The starting design was an antibody Fv set against a largely helical surface of a bilaterian SPIN-DOC-like zinc-finger domain-containing protein. All structures were predicted, and changes in binding came from a computational model that scored them, not from measurement.

Target sequence, possibly a single domain: MVLSKRRKVDTEGRIFQERWKNNYFFWEVGGKPVCLICSQQVAVAKEYNIKRHYETHAEKYGEYTGQLRTQKLNELASSLQKQQAVFSKCRDTHEG

Starting design: VH: QVQLVQSGAEVKKPGASVKVSCKASGYDITESWMHWVRQAPGQGLEWIGKINPRRGRTHFNQKFEDRATLTVDRSTSTVYMELSSLRSEDTAVYYCAKSLVLSMGYWGQGTTVTVSS VL: DIQMTQSPSSLSASVGDRVTITCRTSGNIYSYLAWYQQKPGKAPKLLIYNADTLEDAVPSRFSGSGSGTDYTLTISSLQPEDFATYYCQHTYDYPFTFGGGTKVEIK

Modelled complex:
């Protein structure tokens, strides 16, 4: 067991990586990785966990490549921002 | 855990067709796309196309679109690639590969197809 | 179609050498690039996707970099098991074309 390798992995596994947005459709929300597709939070910010979660969506979302993938990423991220604004108003739950 | 097992070697005459199978285990084949890639002897890799095993939707390299057919049998977790009107230049190893993140992460062992008179 | 030009087509190197392989594309692929390793008689093995993301269990001596039309695979200290042929591939739009390959041989 090599301490230097373990330390590096632990450090990287705690920091949200920008590549996770386009690679896996993830966003950082409140310091936590959240799937843009289904809104589930992954408890540990490690690429293995993020990748495994994305793979549950890969059949549908794997078709998006190139510009279509960037467009879908931006659409999902924009929807999260709109949902956050609606959440401040969702105390009046009869709107549905 | 993910494993792709392909059918055995084939020898064909020009003008014939070949159908190569790719049986998946260790995952549900409807969860991701399946690619097909070939490699002529001593040559590089050439992408043929891919299929969505849930929906049957396909994308092809236009070079093969008129001669290649991709199909799936979900009950046996098997994807098939058929190439018709074979020529000697179709002699190659044919691979299936499971899609990963914008890439091909798990590959079958390959199927040698030899086209000769 | 986006053309992928790999260089060099072959190289000779010694164990411990730093090896650099380049992949140039005919149009911008926005880092939609994968690298594969292939040993004789074996299927290709994915090393890197999205230009710089290491696949699970790939040794850290492998790294990818680049953007736009210019991409690089680097092996920081060549090991005996790294003598193989390396291929780049883009997945930006159809068809998903491969580079011509770079054969890395023992000097």
């Amino acid at each position: 067991m090599v301490l230097s390798k373990r330390r590096k992995v632990d450090t990287e596994g705690r920091i949200f990586q920008e590549r996770w947005k386009n690679n896996y459709f993830f966003w950082e929300v409140g310091g936590k990785p959240v799937c843009l597709i289904c809104s589930q939070q992954v408890a540990v910010a490690k690429e293995y966990n993020i990748k495994r979660h994305y793979e549950t969506h890969a059949e549908k979302y794997g078709e998006y490549t190139g510009q279509l993938r960037t467009q879908k990423l931006n659409e999902l991220a924009s929807s999260l921002q709109k949902q956050q604004a609606v959440f401040s108003k969702c105390r009046d739950t009869h709107e549905g | 855990q993910v494993q792709l097992v392909q059918s055995g070697a084939e020898v064909k005459k020009p003008g014939a067709s070949v159908k190569v199978s790719c049986k998946a285990s260790g995952y549900d084949i409807t969860e991701s796309w399946m690619h097909w890639v070939r490699q002529a002897p001593g040559q590089g890799l050439e992408w043929i196309g891919k299929i969505n095993p849930r929906r049957g939707r396909t994308h092809f390299n236009q070079k093969f679109e008129d001669r290649a057919t991709l199909t799936v049998d979900r009950s046996t977790s098997t994807v098939y690639m058929e190439l018709s009107s074979l020529r000697s230049e179709d002699t190659a190893v044919y691979y299936c590969a499971k899609s990963l993140v914008l890439s091909m992460g798990y590959w079958g062992q390959g199927t040698t197809v030899t086209v000769s008179s | 179609d986006i053309q992928m030009t790999q260089s060099p087509s072959s190289l000779s190197a010694s164990v411990g050498d730093r090896v650099t392989i380049t992949c140039r594309t005919s149009g911008n692929i926005y880092s939609y690039l994968a690298w594969y390793q292939q040993k004789p008689g074996k299927a290709p093995k994915l090393l890197i996707y999205n230009a710089d993301t290491l696949e699970d269990a790939v040794p850290s001596r492998f790294s990818g970099s680049g953007s736009g039309t210019d991409y690089t695979l680097t092996i920081s200290s060549l090991q005996p098991e790294d003598f193989a042929t390396y291929y780049c591939q883009h997945t930006y739009d159809y068809p998903f074309t491969f580079g011509g390959g770079t054969k890395v041989e023992i000097k």

Numbering is sequential along each chain. Binder residues are marked heavy or light, and all others belong to the target.

Heavy Trp33 and an arginine-rich CDR-H2 met the acidic pair Glu59 and Glu63, while CDR-H3 laid hydrophobic side chains against Asn23, Tyr24, Lys51, Tyr54 and Arg69. The light chain hydrogen-bonded to Asn22 through Tyr24, formed salt bridges with Lys51 and held the loop at Thr65 and Gly66.

## Variant 1

The first variant combined heavy R57N/V101G with light T53S. Heavy Arg57 had formed a salt bridge with Glu63, heavy Val101 had rested against Asn23, Tyr24 and Tyr54, and light Thr53 had only grazed the target.

Predicted affinity was higher, and this became the working design. Heavy Asn57 hydrogen-bonded to Glu63, light Ser53 to Glu47, and the backbone of heavy Gly101 to Glu55. Removing the valine side chain may have let CDR-H3 settle against the helix.

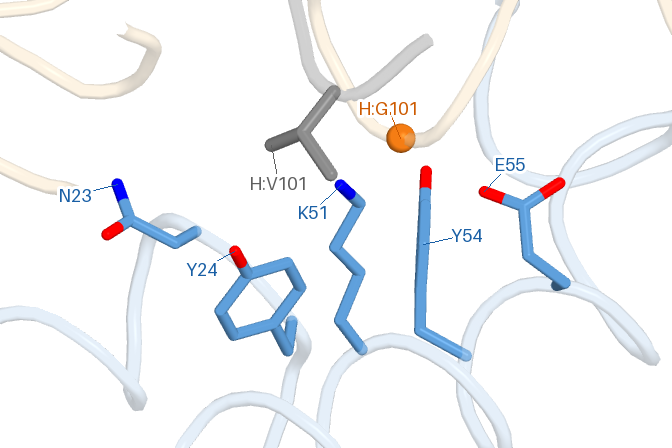
Heavy V101G, with the old side chain in gray, the new residue in orange, and target Asn23, Tyr24, Tyr54 and Glu55 in blue. Here and below, any dashes link polar atoms that lie close in one sampled model; the text follows the consensus of the predictions, so the two can differ.

## Variant 2

Heavy E31K/L100S was paired with light S53I. Heavy Glu31 had lain at the edge of Glu55, Ala58 and Glu59, heavy Leu100 had leaned on Glu55, and light Ser53 had bonded to Glu47.

The variant was predicted to bind more tightly and became the working design. Heavy Ser100 hydrogen-bonded to Lys51, and light Ile53 lay against Arg19 and Glu47. Serine plausibly suited its charged surroundings better than leucine. Heavy Lys31 made little contact but may have eased repulsion from the nearby glutamates.

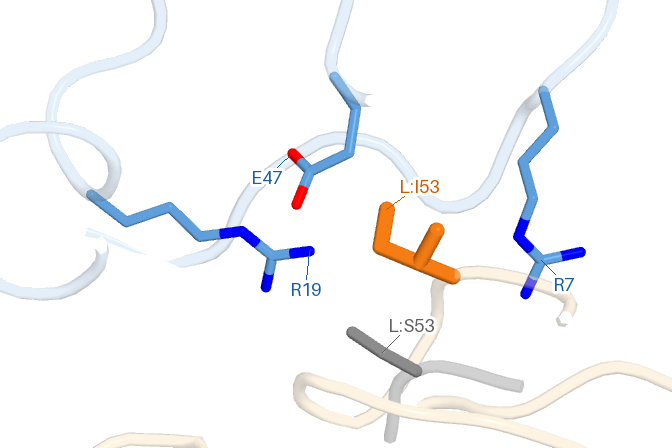
Light S53I beside target Arg7, Arg19 and Glu47.

## Variant 3

This variant carried heavy P53T/S100L and light Y32Q. Heavy Pro53 had made no lasting contact, heavy Ser100 had bonded to Lys51, and light Tyr32 had bonded to Asn22 while resting on Arg69.

The combination was expected to hurt and was dropped. Heavy Leu100 touched Lys51 and Glu55 without a hydrogen bond, and light Gln32 reached Asn22 but not Arg69. The lost serine bond may have mattered, as may a looser CDR-H2 without its proline.

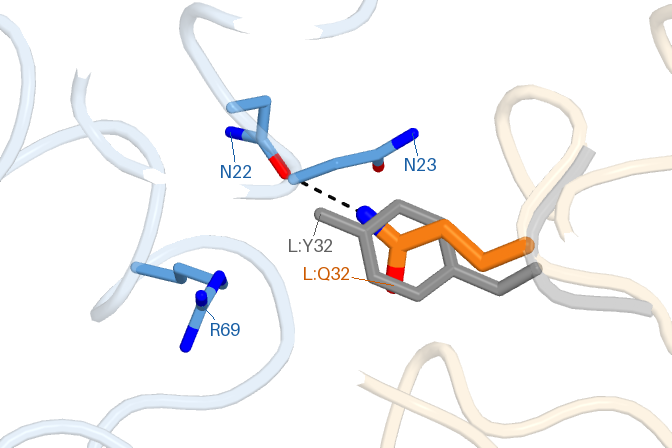
Light Y32Q with target Asn22, Asn23 and Arg69.

## Variant 4

Heavy H59Y/K98W accompanied light D52W. Previously, heavy His59 had hydrogen-bonded to Glu63, heavy Lys98 had brushed Glu55, and light Asp52 had formed a salt bridge with Arg19.

Predicted affinity was far lower, so the working design stood. Heavy Tyr59 still bonded to Glu63, but neither tryptophan found a substantial contact. The Arg19 salt bridge disappeared, along with the light Asn50 backbone bond to that arginine. Exchanging complementary charges for unused bulk was the likely cost.

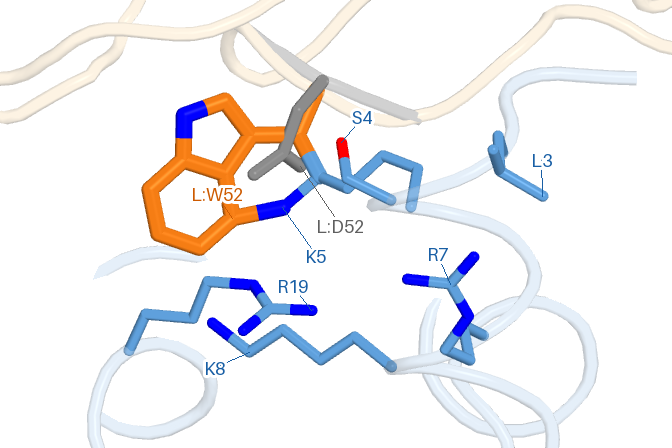
Light D52W near target Lys5, Arg7, Lys8 and Arg19.

## Variant 5

The mutations were heavy K98A/G101A and light S31T. Heavy Gly101 had bonded to Glu55 through its backbone, whereas heavy Lys98 and light Ser31 had only skimmed Glu55 and Arg19, respectively.

The variant was inferior by the score and was set aside. Heavy Ala101 pressed against Lys51 and Glu55 but lacked the backbone bond, suggesting that even a methyl group disturbed the fit. Removing a positive charge near Glu55 could also have contributed.

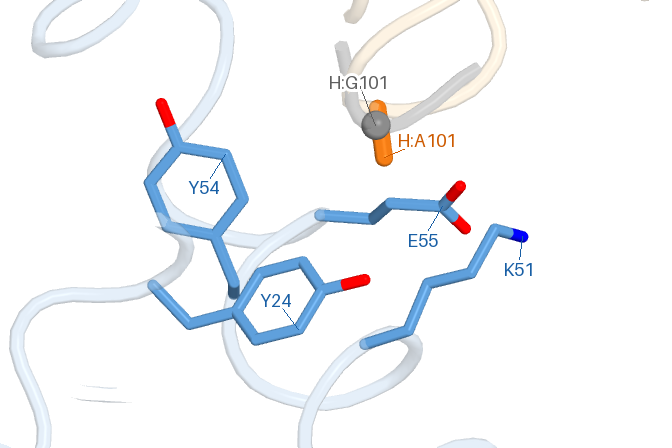
Heavy G101A among target Tyr24, Lys51, Tyr54 and Glu55.

## Variant 6

Heavy T30I/N57D was introduced with light D52I. Heavy Thr30 had been marginal to Glu59, heavy Asn57 had bonded to Glu63, and light Asp52 had paired with Arg19.

These mutations were predicted to be strongly damaging and were discarded. Heavy Asp57 placed a negative charge beside Glu63, while light Ile52 scarcely reached Arg19 and heavy Ile30 stayed peripheral. A new repulsion probably compounded the lost attraction.

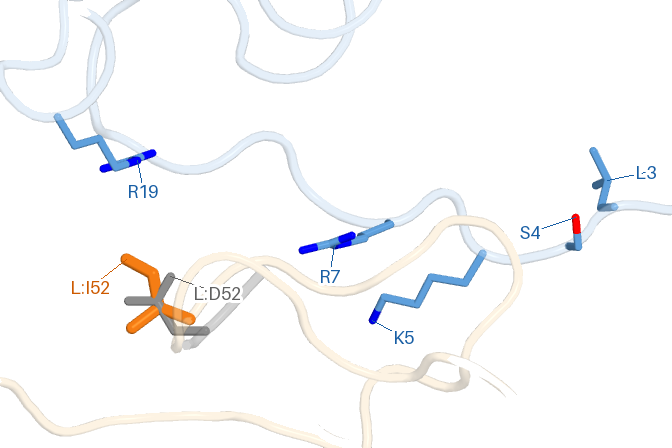
Light D52I near target Lys5, Arg7 and Arg19.

## Variant 7

Heavy G101T came with light S31N/Y94K. The heavy Gly101 backbone had bonded to Glu55, light Ser31 had grazed Arg19, and light Tyr94 had lain against Thr65.

The variant was predicted to bind more weakly and was not kept. None of the new residues made more than glancing contact, and CDR-H3 lost its hydrogen bonds to Glu55 and Lys51. Like valine and alanine, threonine may have been too large at heavy position 101, although the Thr65 contact also suffered.

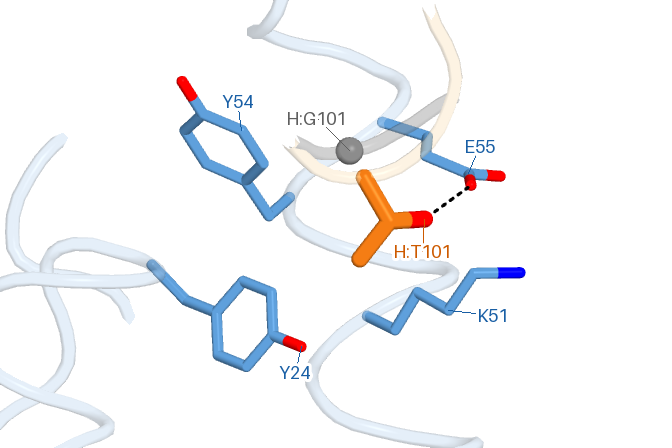
Heavy G101T among target Tyr24, Lys51, Tyr54 and Glu55.

## Variant 8

Light Y32W/Y92F/Y94F exchanged three tyrosines for other aromatics. Light Tyr32 had engaged Asn22 and Arg69, light Tyr92 had held Gly66 by packing and a backbone hydrogen bond, and light Tyr94 had touched Thr65.

By the score the result was far inferior, and the tyrosines stayed. Light Trp32 bonded to Asn23 instead of Asn22 and still met Arg69, while both phenylalanines preserved the earlier contacts. These modest differences did not explain so large a decline.

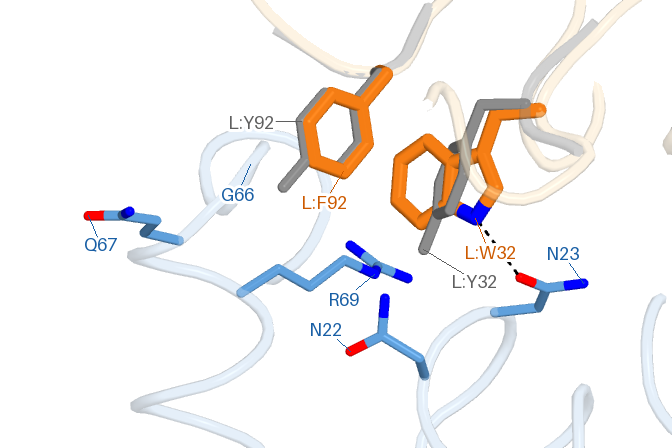
Light Y32W/Y92F with target Asn22, Asn23, Gly66, Gln67 and Arg69.

## Variant 9

Heavy K98Y joined light Y92I/Y94T. Heavy Lys98 had sat at the fringe of Glu55, and light Tyr92 and Tyr94 had covered Gly66 and Thr65.

Predicted to bind much more weakly, this variant was dropped. Light Ile92 kept the backbone bond to Gly66 but not the packing, light Thr94 hardly met Thr65, and heavy Tyr98 had no stable partner. The smaller, branched side chains probably covered the target loop less well than rings had.

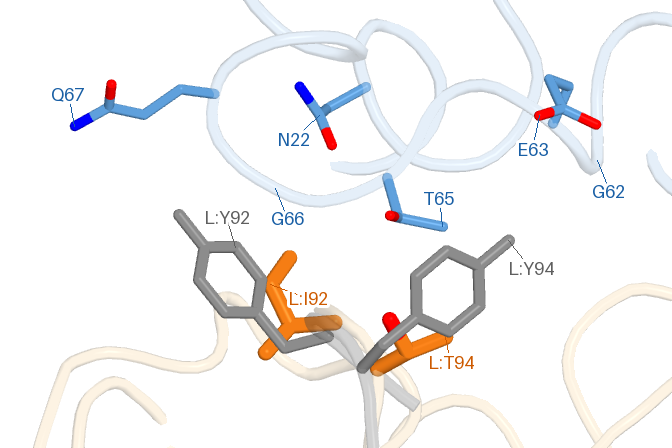
Light Y92I/Y94T near target Thr65, Gly66 and Gln67.

## Variant 10

Heavy L102V was combined with light D52F/Y92N. Heavy Leu102 had rested on Asn23, light Asp52 had paired with Arg19, and light Tyr92 had held Gly66.

The set was expected to hurt considerably and was not adopted. The binder shifted on the target, with heavy Val102 bonding to Asn23 through its backbone and touching Arg69. New contacts apparently could not offset the loss of the Arg19 salt bridge, the hold on Gly66 and the heavy Gly101 bond to Glu55.

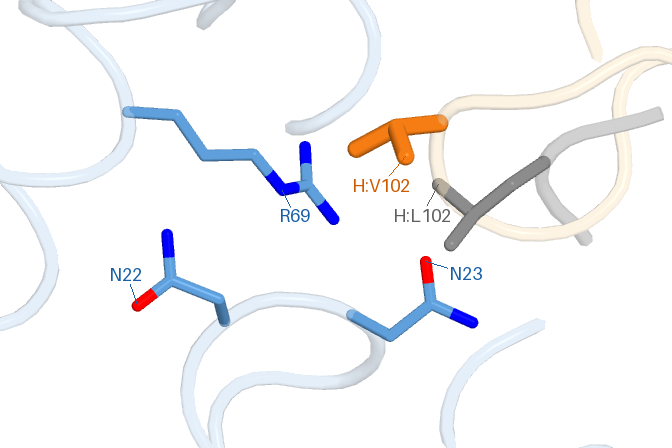
Heavy L102V with target Asn22, Asn23 and Arg69.

## Variant 11

This variant comprised heavy W33H/S100Y and light D52Y. Heavy Trp33 had bonded to the backbone of Ala58 and Glu59 while lying across Glu59, Gly62 and Glu63. Heavy Ser100 had engaged Lys51, and light Asp52 had engaged Arg19.

Predicted affinity was lower, leaving the working design unchanged. Heavy His33 retained the tryptophan's contacts except for Ala58, heavy Tyr100 lay on Lys51 and Glu55, and light Tyr52 made no consistent contact. Lost polar interactions with Arg19 and Lys51 were again a plausible cause.

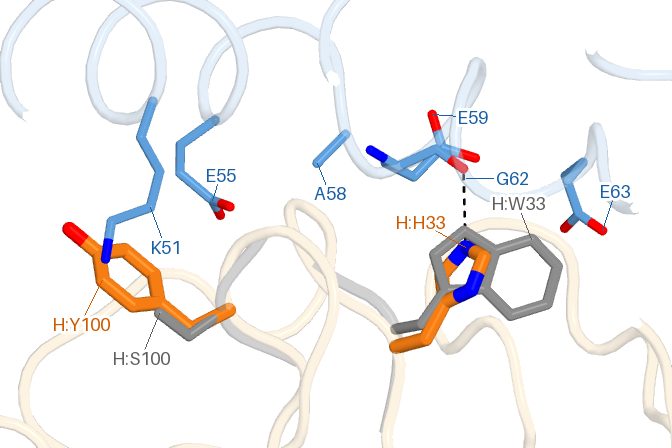
Heavy W33H/S100Y along target Lys51, Glu55, Ala58, Glu59, Gly62 and Glu63.

## Variant 12

Heavy K31Y/S100D was tested with light L54I. Heavy Lys31 had bordered Glu55, Ala58 and Glu59, heavy Ser100 had bonded to Lys51, and light Leu54 had lacked a steady partner.

The variant was predicted to bind far more weakly and was discarded. Heavy Asp100 gained a salt bridge to Lys51 but sat close to Glu55, and light Glu55 lost its own bridge to that lysine. Repulsion from the acidic helix was a likely cause, perhaps worsened by removing the charge of heavy Lys31.

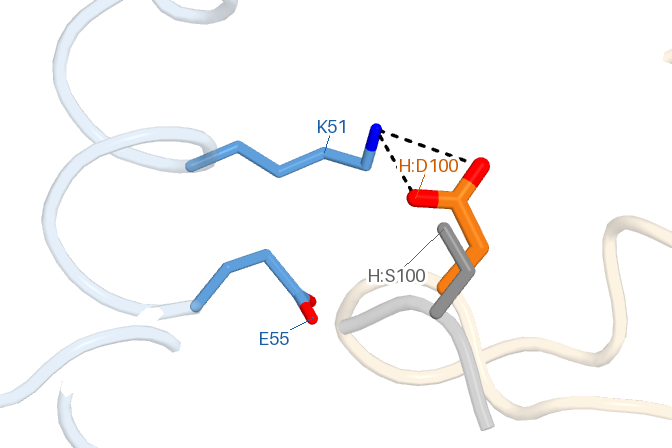
Heavy S100D beside target Lys51 and Glu55.

## Variant 13

Heavy S100G/L102G and light Y49G placed glycine at three positions. Heavy Ser100 had bonded to Lys51, heavy Leu102 had touched Asn23, and light Tyr49, a framework residue, had lain against Glu47 and Lys51.

The change was predicted to be severely damaging and was not retained. The glycines made little or no contact, and the heavy Gly101 bond to Glu55 vanished. Lost packing and a more flexible CDR-H3 could both have been responsible.

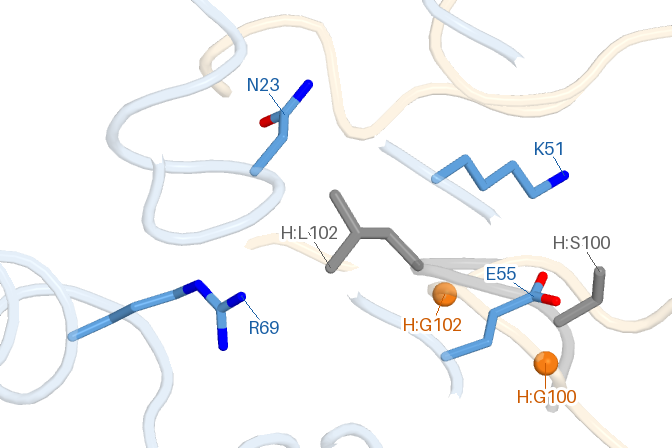
Heavy S100G/L102G with target Asn23, Lys51, Glu55 and Arg69.

## Variant 14

Heavy N57S accompanied light Y32L/D93S. Heavy Asn57 had bonded to Glu63, light Tyr32 had engaged Asn22 and Arg69, and light Asp93 had bonded to Thr65 while touching it and Gly66.

The mutations were predicted to be tolerated, with affinity essentially unchanged, and were not carried forward. All three new residues made only slight contact, while heavy Arg55 gained packing against Glu59. The contacts did not readily explain this, but the lost interactions seemed dispensable in this combination.

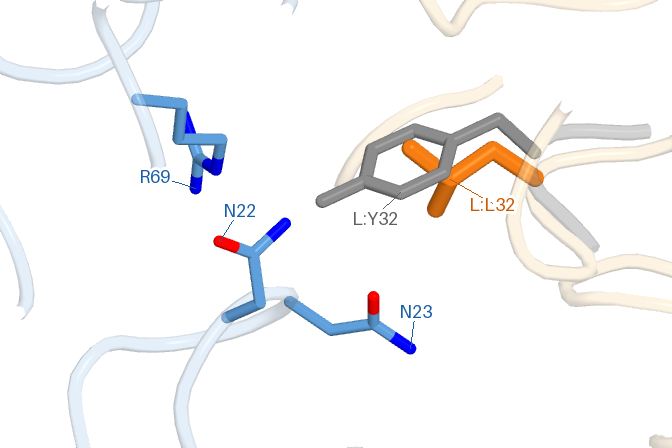
Light Y32L with target Asn22, Asn23 and Arg69.

## Variant 15

Heavy N52A/S99N was paired with light Y92W. Heavy Asn52 had touched and hydrogen-bonded to Glu59, heavy Ser99 had made no lasting contact, and light Tyr92 had held Gly66.

The variant was superior by the score and became the working design. Heavy Ala52 still touched Glu59, heavy Asn99 remained without a partner, and light Trp92 kept both the backbone bond and the packing at Gly66. Light Tyr32 also gained contacts with Asn23. A broader ring may have covered the glycine better, although no mutation was tested alone.

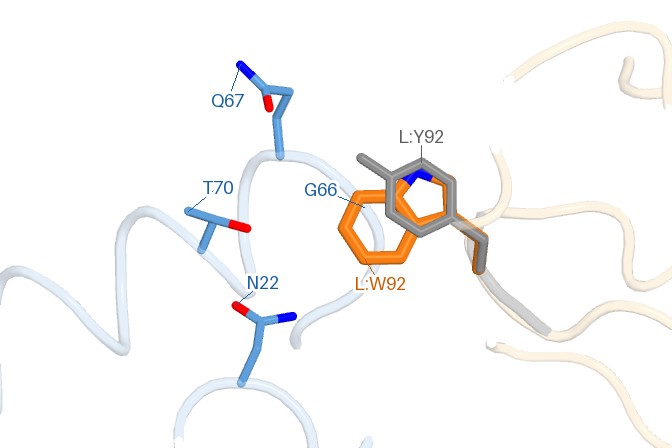
Light Y92W with target Asn22, Gly66, Gln67 and Thr70.

## Variant 16

Heavy L102M came with light Y49T/Y94T. Heavy Leu102 had rested on Asn23, light Tyr49 on Glu47 and Lys51, and light Tyr94 on Thr65.

Predicted affinity was much lower, and the working design stood. Heavy Met102 preserved the Asn23 contact, but neither threonine replaced the tyrosine packing, and light Asn50 lost its bonds to Tyr24 and Glu47. The threonines were probably too short to fill these sites.

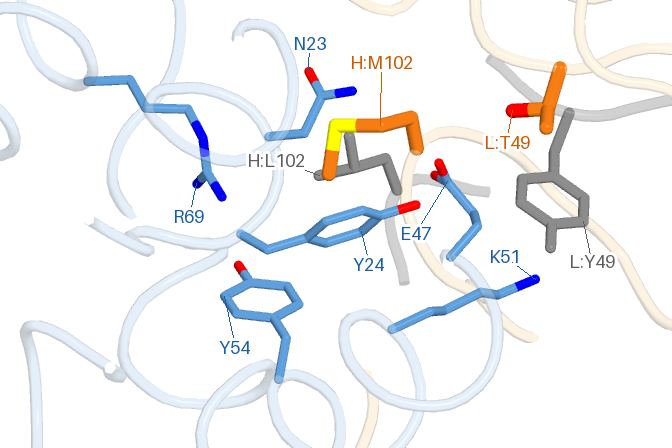
Heavy L102M and light Y49T with target Asn23, Tyr24, Glu47 and Lys51.

## Final design and target preferences

Variant 15 was the best overall and was predicted to bind far more tightly than the starting design, with a confidently modelled interface. It carried heavy E31K/N52A/R57N/S99N/L100S/V101G and light T53I/Y92W.

Final design: VH: QVQLVQSGAEVKKPGASVKVSCKASGYDITKSWMHWVRQAPGQGLEWIGKIAPRRGNTHFNQKFEDRATLTVDRSTSTVYMELSSLRSEDTAVYYCAKNSGLSMGYWGQGTTVTVSS VL: DIQMTQSPSSLSASVGDRVTITCRTSGNIYSYLAWYQQKPGKAPKLLIYNADILEDAVPSRFSGSGSGTDYTLTISSLQPEDFATYYCQHTWDYPFTFGGGTKVEIK

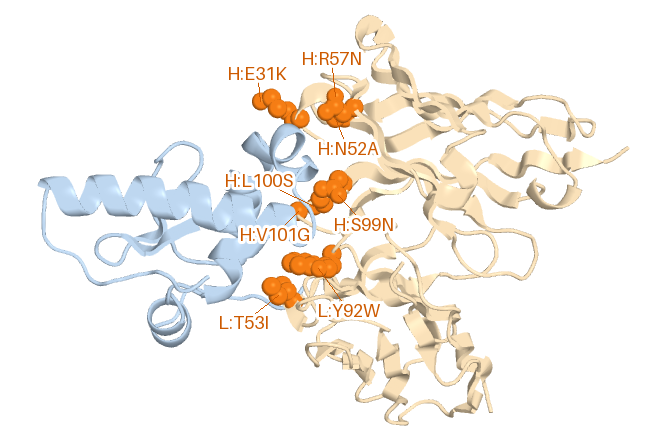
The final complex, with the target in pale blue, the binder in pale orange and side chains that differ from the start as orange spheres.

Because mutations came in groups, the preferences at individual positions remain inferences. Along the acidic helix from Glu55 to Glu63, the predictions favored positive or neutral partners: heavy Arg54 and Arg55 for salt bridges, heavy Asn57 and His59 for hydrogen bonds, and heavy Trp33 lying across the helix. Near Lys51 and Glu55, they favored a small, neutral hydrogen-bonding serine at heavy 100 and glycine at heavy 101.

On the light chain, the predictions favored Asp52 opposite target Arg19, with light Ile53 packed alongside. They also favored large aromatics: light Tyr49 against Glu47 and Lys51, and light Trp92 and Tyr94 over the loop at Thr65 and Gly66. Light Tyr32 was well connected but appeared replaceable in one combination.

The predictions argued against acidic residues at heavy 57 or 100, any side chain at heavy 101, hydrophobic replacements for light Asp52, and small residues at light 49, 92 or 94. Every variant that replaced heavy Lys98 or heavy Leu102 also had lower predicted affinity, so both appeared worth keeping despite their modest contacts.